An arginine stands at the end of a run of mostly acidic residues in the target, the bacterial 24 kDa subunit of NADH dehydrogenase (ubiquinone), or possibly one domain of it. Its loop and the neighboring helices form the site for an antibody Fv. Every structure and effect described here is computed by a predictive model, not measured.

Target sequence: MVLKVCVGSACHIKGSEQVIQILQKCIKESDMEDRITLKASFCLGNCTEAVSVTVDDGEEVFSLSPQNTAEFFKNIMKKVI

Starting antibody: VH: QVQLVQSGAEVKKPGSSVKVSCKASGGTSTSNNFSWVRQAPGQGLEWMGWIVSIIDDTNYAQKFQGRVIITADESSNTAYMELNSLKSEDTAVYYCAKPGYEEIGGKEISLGLAFGIWGQGTMVTVSS VL: DIVLTQTPLSLPVSLGDQASISCRSSQSLLDSKGNTFLHWYLQKPGQSPKLLIYKASNRASGVPDRFSGSGSGTDFTLKISRVEAEDLGVYFCSQTYDISSYTFGAGTKLELK

Modelled complex:
């Protein structure tokens, strides 16, 4: 599974850094380093205060903040193949 | 190296509950992923469930769903397993276990969730 | 649940013999990244299980090189090139491919003839 996190200048860089740090901690503390890869990506459109994240280059774009990132991870962790 | 120390042996009556503790100490790993595995006398290993504290999530083997409750206290690095409605068939050694890691070239390498770290086991005897 | 079938269930040996233990999975344990989530443990009498081999073929720290694991997908083998007294006990294979339901094989007892 590959998580791509928007780090483009049009996104709130401070927000994307916090989301990345939370995702890195989730991957490490759940011992999912062999199953889940975290990568940076550049946004192509208008970004808001939320951080855009895609899973396995899927069409669905998830809108993450520091407050909802752990819940997002809980849901996607159960979909690992 | 992380060590897992479990609470002492218990003798219980059918229909009661047991709560076993498992404290993690030492090492450099910050893993908060605990699993519970039991072994009836002379029998094989049986995974009961895991807890991952950072995402506040638990997952239970279907056989134990509804009877087992796994919790953790992150501040004390302690996991707990409670098994309710005990039967004589629940007589077993109960292990806590954690995913291990290897250090290669100064980097930690994940072991694919393999249990690299085991507690000493807690004997629970259920008899009338 | 993923079923792991170990053969044999009992393996009588003399010290110095080569030993081979099979583990077969009801489904593939290989993920899309090329990792295989099959592991081997040794449990000596009165002790907790100890990890020997992780991800099919990697020896855990402190495990002698007389132990080797092989296989991919559904068919796996643990080999001991020269059995020593400290190797006696029960060997379990285990899978973590399905994170919703970890499972173990029934065990193979390595014992003296």
């Amino acid at each position: 599974m590959v998580l791509k996190v928007c780090v483009g200048s049009a996104c709130h860089i401070k927000g994307s850094e916090q989301v990345i740090q939370i995702l890195q901690k989730c991957i490490k503390e759940s011992d999912m380093e062999d199953r889940i890869t975290l990568k940076a990506s550049f946004c192509l459109g208008n970004c808001t205060e939320a951080v855009s994240v895609t899973v396995d280059d899927g069409e669905e774009v998830f809108s993450l903040s520091p407050q909802n990132t752990a819940e997002f991870f809980k849901n996607i962790m159960k979909k690992v193949i | 190296q992380v060590q897992l120390v479990q609470s002492g042996a218990e003798v219980k009556k059918p229909g009661s509950s047991v709560k076993v503790s498992c404290k993690a100490s030492g090492g450099t790993s910050t893993s908060n992923n605990f699993s519970w595995v039991r072994q009836a006398p002379g029998q094989g290993l049986e995974w009961m469930g895991w807890i991952v504290s950072i995402i506040d999530d638990t997952n239970y083997a279907q056989k134990f769903q509804g009877r087992v409750i796994i919790t953790a206290d992150e501040s004390s690095n302690t996991a707990y397993m409670e098994l309710n409605s005990l039967k004589s068939e629940d007589t077993a050694v109960y292990y806590c276990a954690k995913p291990g890691y290897e250090e290669i070239g100064g980097k930690e390498i994940s072991l694919g969730l393999a249990f690299g770290i085991w507690g000493q086991g807690t004997m629970v005897t259920v008899s009338s | 649940d993923i079923v792991l079938t170990q053969t044999p269930l009992s393996l009588p040996v003399s010290l110095g013999d080569q030993a081979s233990i099979s583990c077969r999975s009801s489904q593939s344990l290989l993920d899309s990244k090329g990792n295989t989530f099959l592991h081997w443990y040794l449990q000596k009498p009165g002790q907790s299980p100890k990890l020997l081999i992780y991800k099919a073929s990697n020896r855990a720290s402190g495990v002698p090189d007389r132990f080797s694991g092989s296989g991919s997908g559904t068919d796996f083998t643990l080999k001991i090139s020269r059995v020593e007294a400290e190797d006696l006990g029960v060997y379990f294979c285990s899978q973590t491919y399905d994170i919703s339901s970890y499972t173990f094989g029934a065990g193979t007892k390595l014992e003296l003839k």

Binder residues carry the prefix VH or VL, and all others belong to the target. Numbering is sequential along each chain and follows no antibody scheme. Each mutant is made from, and compared with, the parent sequence, meaning the best design so far.

## VH N32S

VH Asn32, in CDR-H1, hydrogen bonds to target Glu29 both backbone to backbone and through its side chain. Does N32S raise predicted binding?

It does, and the swap enters the parent sequence. VH Ser32 keeps the backbone pairing and directs its hydroxyl to the Glu29 backbone, although VH Asn33 loses a hydrogen bond to the backbone of Ser30. A short, neutral donor probably fits well where the main chains run so close.

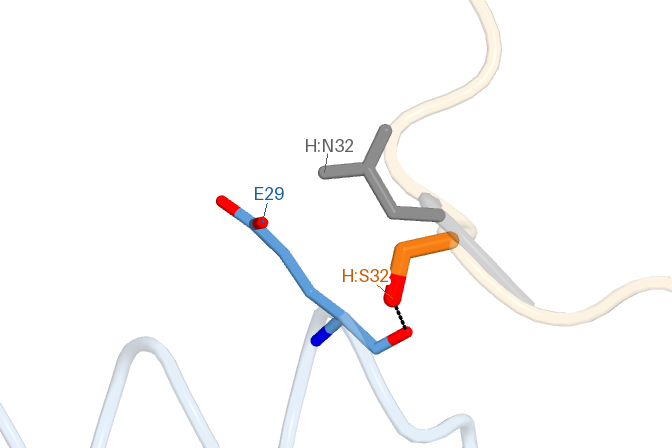
VH N32S beside target Glu29, with the old side chain in gray, the new one in orange and the target in blue. Each close-up shows one of several predicted models, with close polar atoms joined by dashes; the description keeps to bonds found in a majority of the models.

## VH S32E

VH Ser32 now holds the backbone of Glu29. In which direction would you predict S32E to shift affinity?

Downward, with a large predicted drop, so serine stays. The glutamate finds no lasting partner, and the antibody sits differently on the target. Its negative charge is plausibly repelled by target Glu29 and the acidic loop beyond.

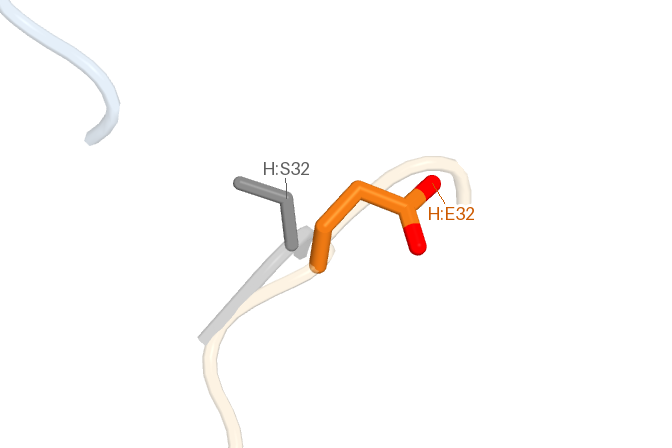
VH S32E, with the old and new binders superimposed.

## VH N33Y

VH Asn33, next along CDR-H1, only grazes target Glu29, Ser30 and Asp31. What is N33Y likely to do to binding?

It is predicted to diminish it greatly, and the swap is dropped. The mutant cannot be placed reliably on the target, so there are no new contacts to read. A position this near the target may simply lack room for an aromatic ring.

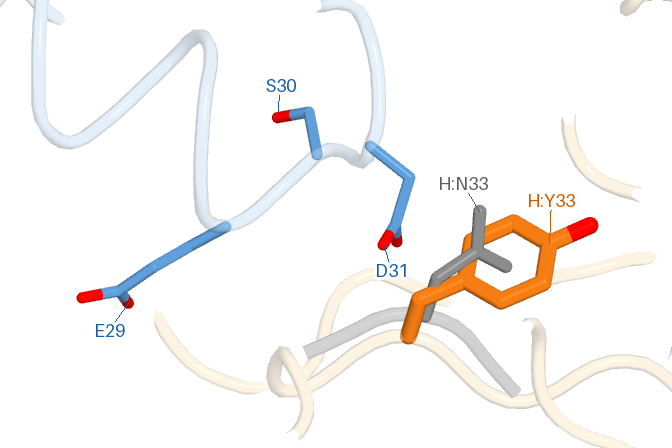
VH N33Y overlaid on the parent complex, with target Glu29, Ser30 and Asp31.

## VL Y97F

VL Tyr97, in CDR-L3, rests against Ile81 and hydrogen bonds to Arg35 through its own backbone. True or false: Y97F makes the antibody a weaker binder in the model.

False: it is predicted to bind more strongly, and the swap is carried forward. VL Phe97 keeps the same contacts, while VL Asp31 now lies snugly against Arg35. The tyrosine hydroxyl appears unnecessary, and a less polar ring may better suit the hydrophobic Ile81.

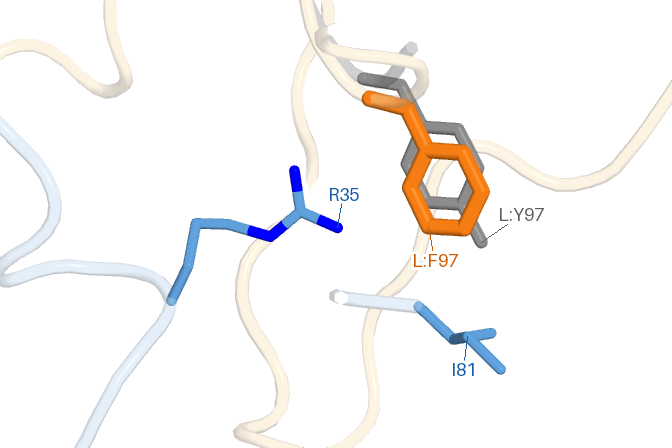
VL Y97F with target Arg35 and Ile81.

## VH E108Y

VH Glu108, in CDR-H3, forms a salt bridge with Lys28 on a target helix. Would you expect E108Y to improve or spoil binding?

It is expected to spoil it badly, so glutamate remains. No trustworthy arrangement of the complex emerges. Tyrosine is neutral and cannot reproduce the ion pair, which may explain the loss, though its bulk could also contribute.

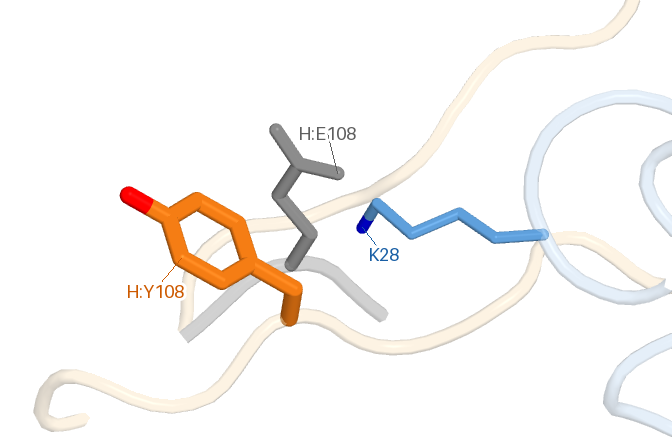
VH E108Y overlaid on the parent complex, with target Lys28.

## VL K33N

VL Lys33, in CDR-L1, lies along Asp34 and Arg35 and hydrogen bonds to Thr37 and the backbone of Glu33. Say whether K33N raises predicted binding.

It doesn't; computed binding is about flat, and the parent sequence keeps lysine. The asparagine hydrogen bonds to the backbones of Asp34 and Arg35 instead, while VH Asp57 loses its salt bridge with Lys78. The new bonds may offset those lost, suggesting that this position can do without a positive charge.

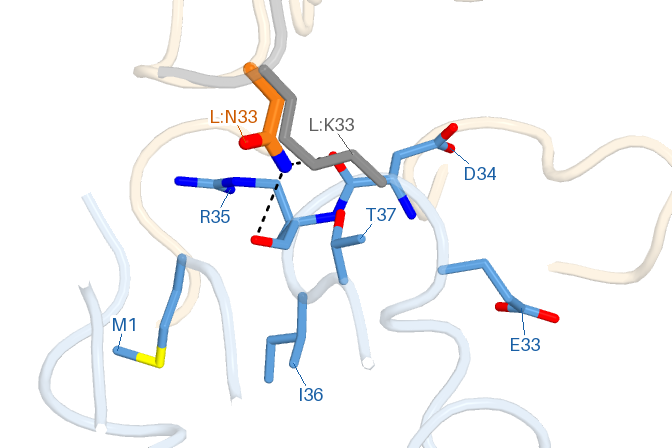
VL K33N with target Met1 and the stretch from Glu33 to Thr37.

## VL T96E

VL Thr96, in CDR-L3, makes only glancing contact with Arg35. Which way is T96E predicted to move affinity?

Affinity is predicted to fall steeply, and threonine is retained. A salt bridge to Arg35 looks possible on paper, but the mutant has no dependable modelled position on the target. Perhaps a longer, charged side chain cannot be accommodated near an arginine that other VL residues already surround.

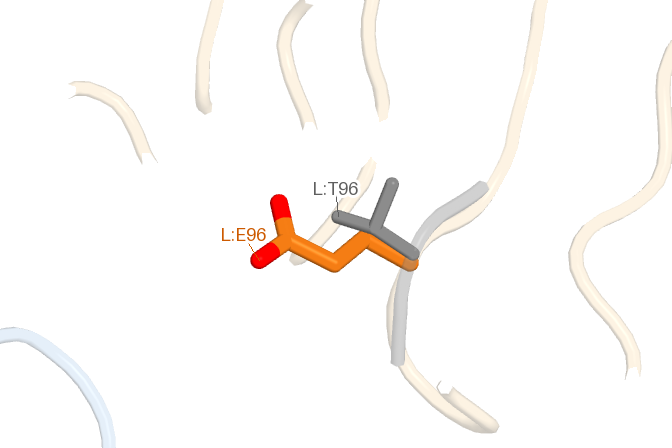
VL T96E overlaid on the parent complex.

## VH D56N

VH Asp56, in CDR-H2, sits just within reach of Lys74. What is the likely effect of D56N on binding?

The prediction is a large loss, so aspartate stays. The asparagine brushes Lys74 much as before, and elsewhere VL Asp31 loses its close fit against Arg35. These contacts do not explain so large an effect. Longer-range attraction between the aspartate and target Lys74 and Lys78 is one possibility.

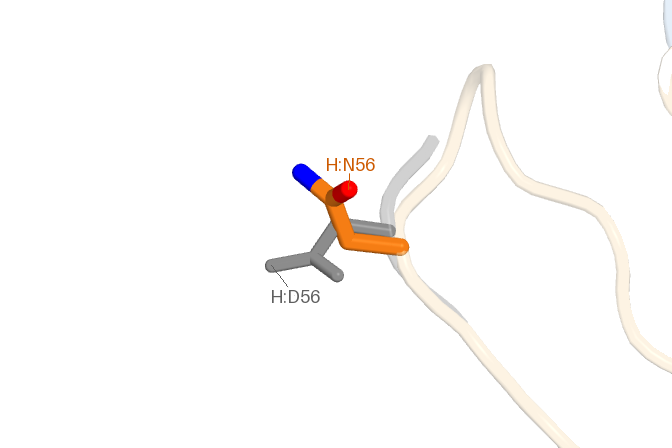
The old and new side chains of VH D56N.

## VH S32D

VH Ser32 hydrogen bonds to the Glu29 backbone through both its main chain and its hydroxyl. True or false: S32D weakens modelled binding.

True, the predicted weakening is severe, and serine is kept. As with glutamate, the antibody shifts to another pose and the new residue has no stable contact. Aspartate is about the size of the original asparagine, so charge is a likelier cause than length: both neutral residues pair with Glu29, and neither acid does.

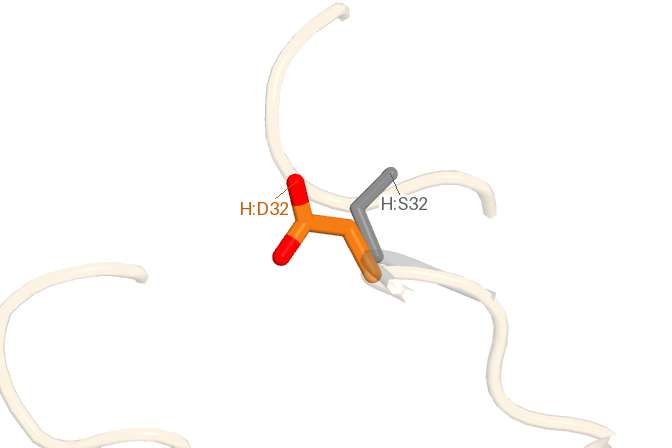
VH S32D, with the old and new binders superimposed.

## VL K55M

VL Lys55, in CDR-L2, presses against Asp34 and forms a salt bridge with it. Can you tell whether K55M tends to improve or spoil binding?

In the prediction it spoils it by a wide margin, and the swap is discarded. Methionine makes no persistent contact with the target. VH Ile55 also parts from Met77, VH Asp57 loses its salt bridge with Lys78, and VL Asp31 loosens against Arg35. Since methionine is similar to lysine in shape but uncharged, the charge is probably what secures Asp34.

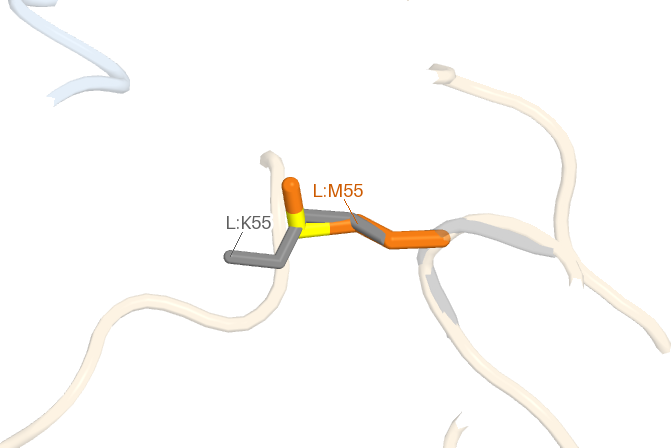
VL K55M, with the old and new binders superimposed.

## VH Y101R

VH Tyr101, in CDR-H3, has no consistent contact with the target. Does Y101R raise computed binding?

It does, and this mutant becomes the parent sequence. VH Arg101 forms salt bridges with target Asp31 and Glu33 and a hydrogen bond to the Lys28 backbone. VH Asn33 also regains its bond to the Ser30 backbone and bonds to target Asp31. Arginine seems well suited here because its long chain delivers a broad, positive group that can engage carboxylates and backbone together.

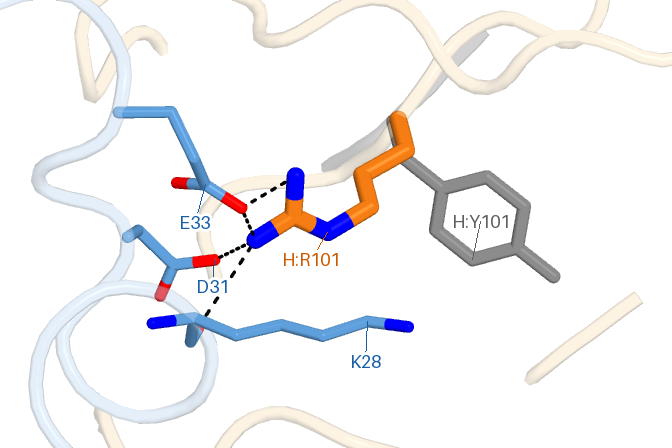
VH Y101R with target Lys28, Asp31 and Glu33.

## VL D31I

VL Asp31, in CDR-L1, lies against Arg35 and pairs with its charge. In which direction should D31I shift affinity?

Downward; predicted affinity drops, and aspartate is retained. Isoleucine still touches Arg35 but cannot form the salt bridge. VL Lys33 loses its contacts with Glu33 and Asp34, and VH Asp57 its salt bridge with Lys78, while the VL Thr96 backbone gains a hydrogen bond to Arg35. Nonpolar contact apparently does not replace charge pairing here.

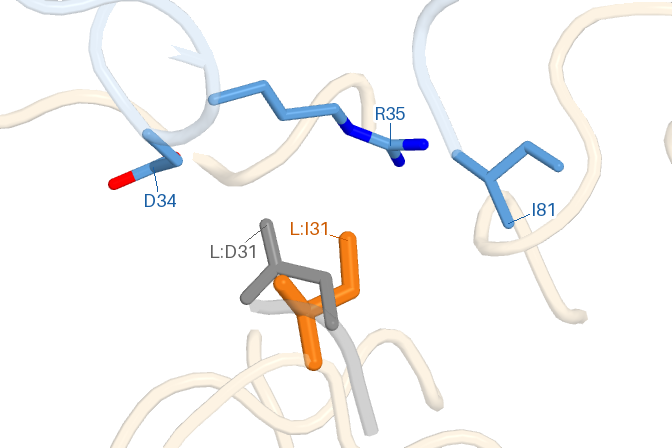
VL D31I with target Asp34, Arg35 and Ile81.

## VL S32N

VL Ser32, in CDR-L1, skims Met1 and Ile81, the two ends of the target chain. What is S32N likely to do to binding?

Next to nothing is predicted, and the parent sequence is unchanged. Asparagine meets the same residues just as lightly. The position probably lies at the rim of the interface, where the side chain contributes little.

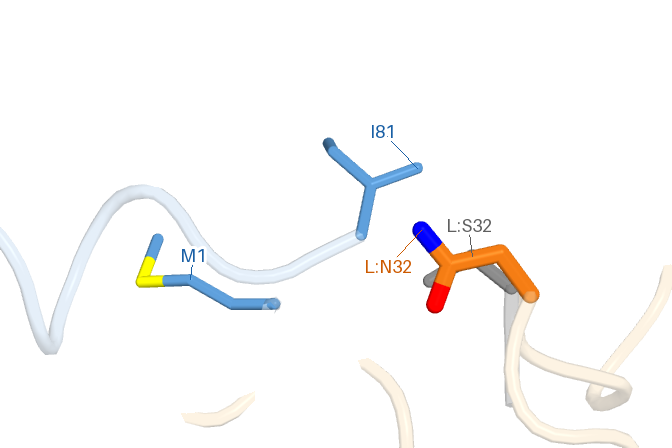
VL S32N with target Met1 and Ile81.

## VL I99H

VL Ile99, in CDR-L3, nestles against Met77 and Val80. True or false: I99H is predicted to make the antibody a weaker binder.

True, modelled binding is weaker, so isoleucine stays. Histidine keeps Met77 but loses Val80, and VH Ile54 comes away from Cys26. A flat, polar ring probably matches this hydrophobic patch less well than a branched aliphatic chain.

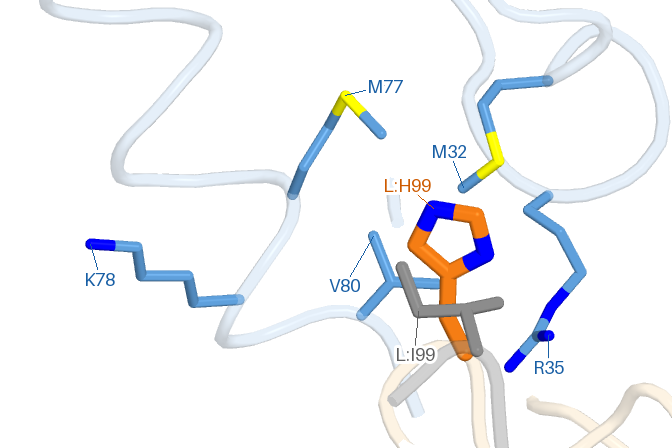
VL I99H with target Met32, Arg35, Met77, Lys78 and Val80.

## VL S32P

VL Ser32 still has only its faint contacts with Met1 and Ile81. Would you expect S32P to improve binding or spoil it?

It is predicted to do neither, and serine remains. Proline grazes only Ile81. The VL Thr96 backbone gains a hydrogen bond to Arg35, while VL Asp31 fits less closely against Arg35 and VL Ile99 loses Val80. These shifts may cancel, and the result again suggests a tolerant rim position.

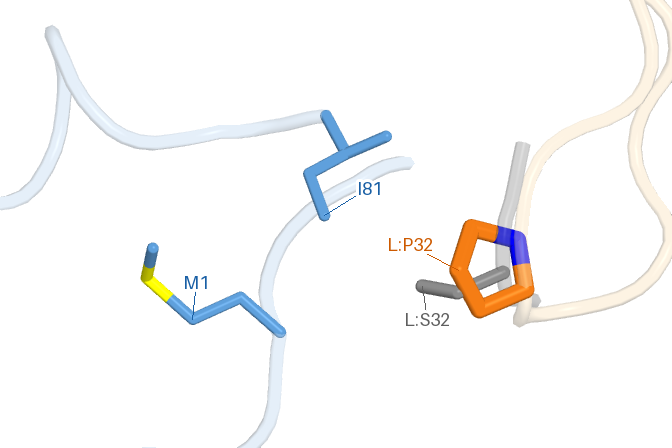
VL S32P with target Met1 and Ile81.

## What the target wants

The best design combines VH N32S+Y101R with VL Y97F. It is predicted to bind far better than the starting antibody, and its interface is modelled with confidence.

Final antibody: VH: QVQLVQSGAEVKKPGSSVKVSCKASGGTSTSSNFSWVRQAPGQGLEWMGWIVSIIDDTNYAQKFQGRVIITADESSNTAYMELNSLKSEDTAVYYCAKPGREEIGGKEISLGLAFGIWGQGTMVTVSS VL: DIVLTQTPLSLPVSLGDQASISCRSSQSLLDSKGNTFLHWYLQKPGQSPKLLIYKASNRASGVPDRFSGSGSGTDFTLKISRVEAEDLGVYFCSQTFDISSYTFGAGTKLELK

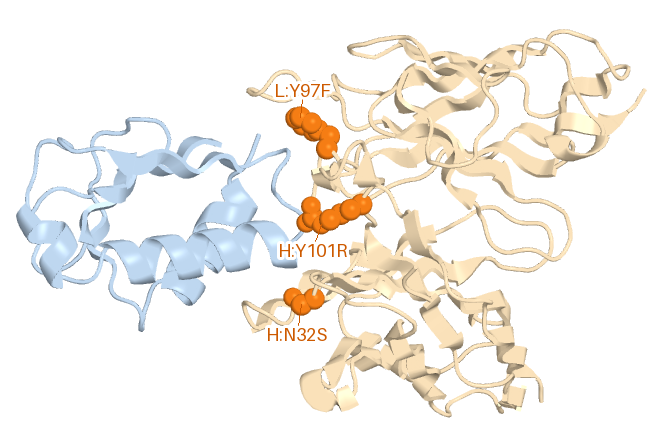
The whole final complex, with the target in pale blue, the binder in pale orange and the side chains of VH N32S+Y101R and VL Y97F as orange spheres.

The predictions favor matching charges locally. The acidic loop takes positive partners: VH Arg101 for target Asp31 and Glu33, and VL Lys55 for Asp34. The basic residues flanking it take acids: VH Glu108 for Lys28 and VL Asp31 for Arg35. Aspartate is also favored at VH position 56, near Lys74, though the reason is uncertain.

The hydrophobic patch of Met77, Val80 and Ile81 favors nonpolar side chains, namely VL Phe97 and VL Ile99. VH Trp50, VH Ile54 and VH Ile55 also cover the helices, but no mutant tests them. Against the Glu29 backbone, the small, neutral VH Ser32 fares best of the residues tried.

The predictions argue against acids at VH position 32, tyrosine at VH position 33, glutamate at VL position 96, histidine at VL position 99, and neutral replacements for the charged partners above. There is more latitude at VL position 32, which accepts asparagine or proline, and at VL position 33, which accepts asparagine, all with little predicted change in binding.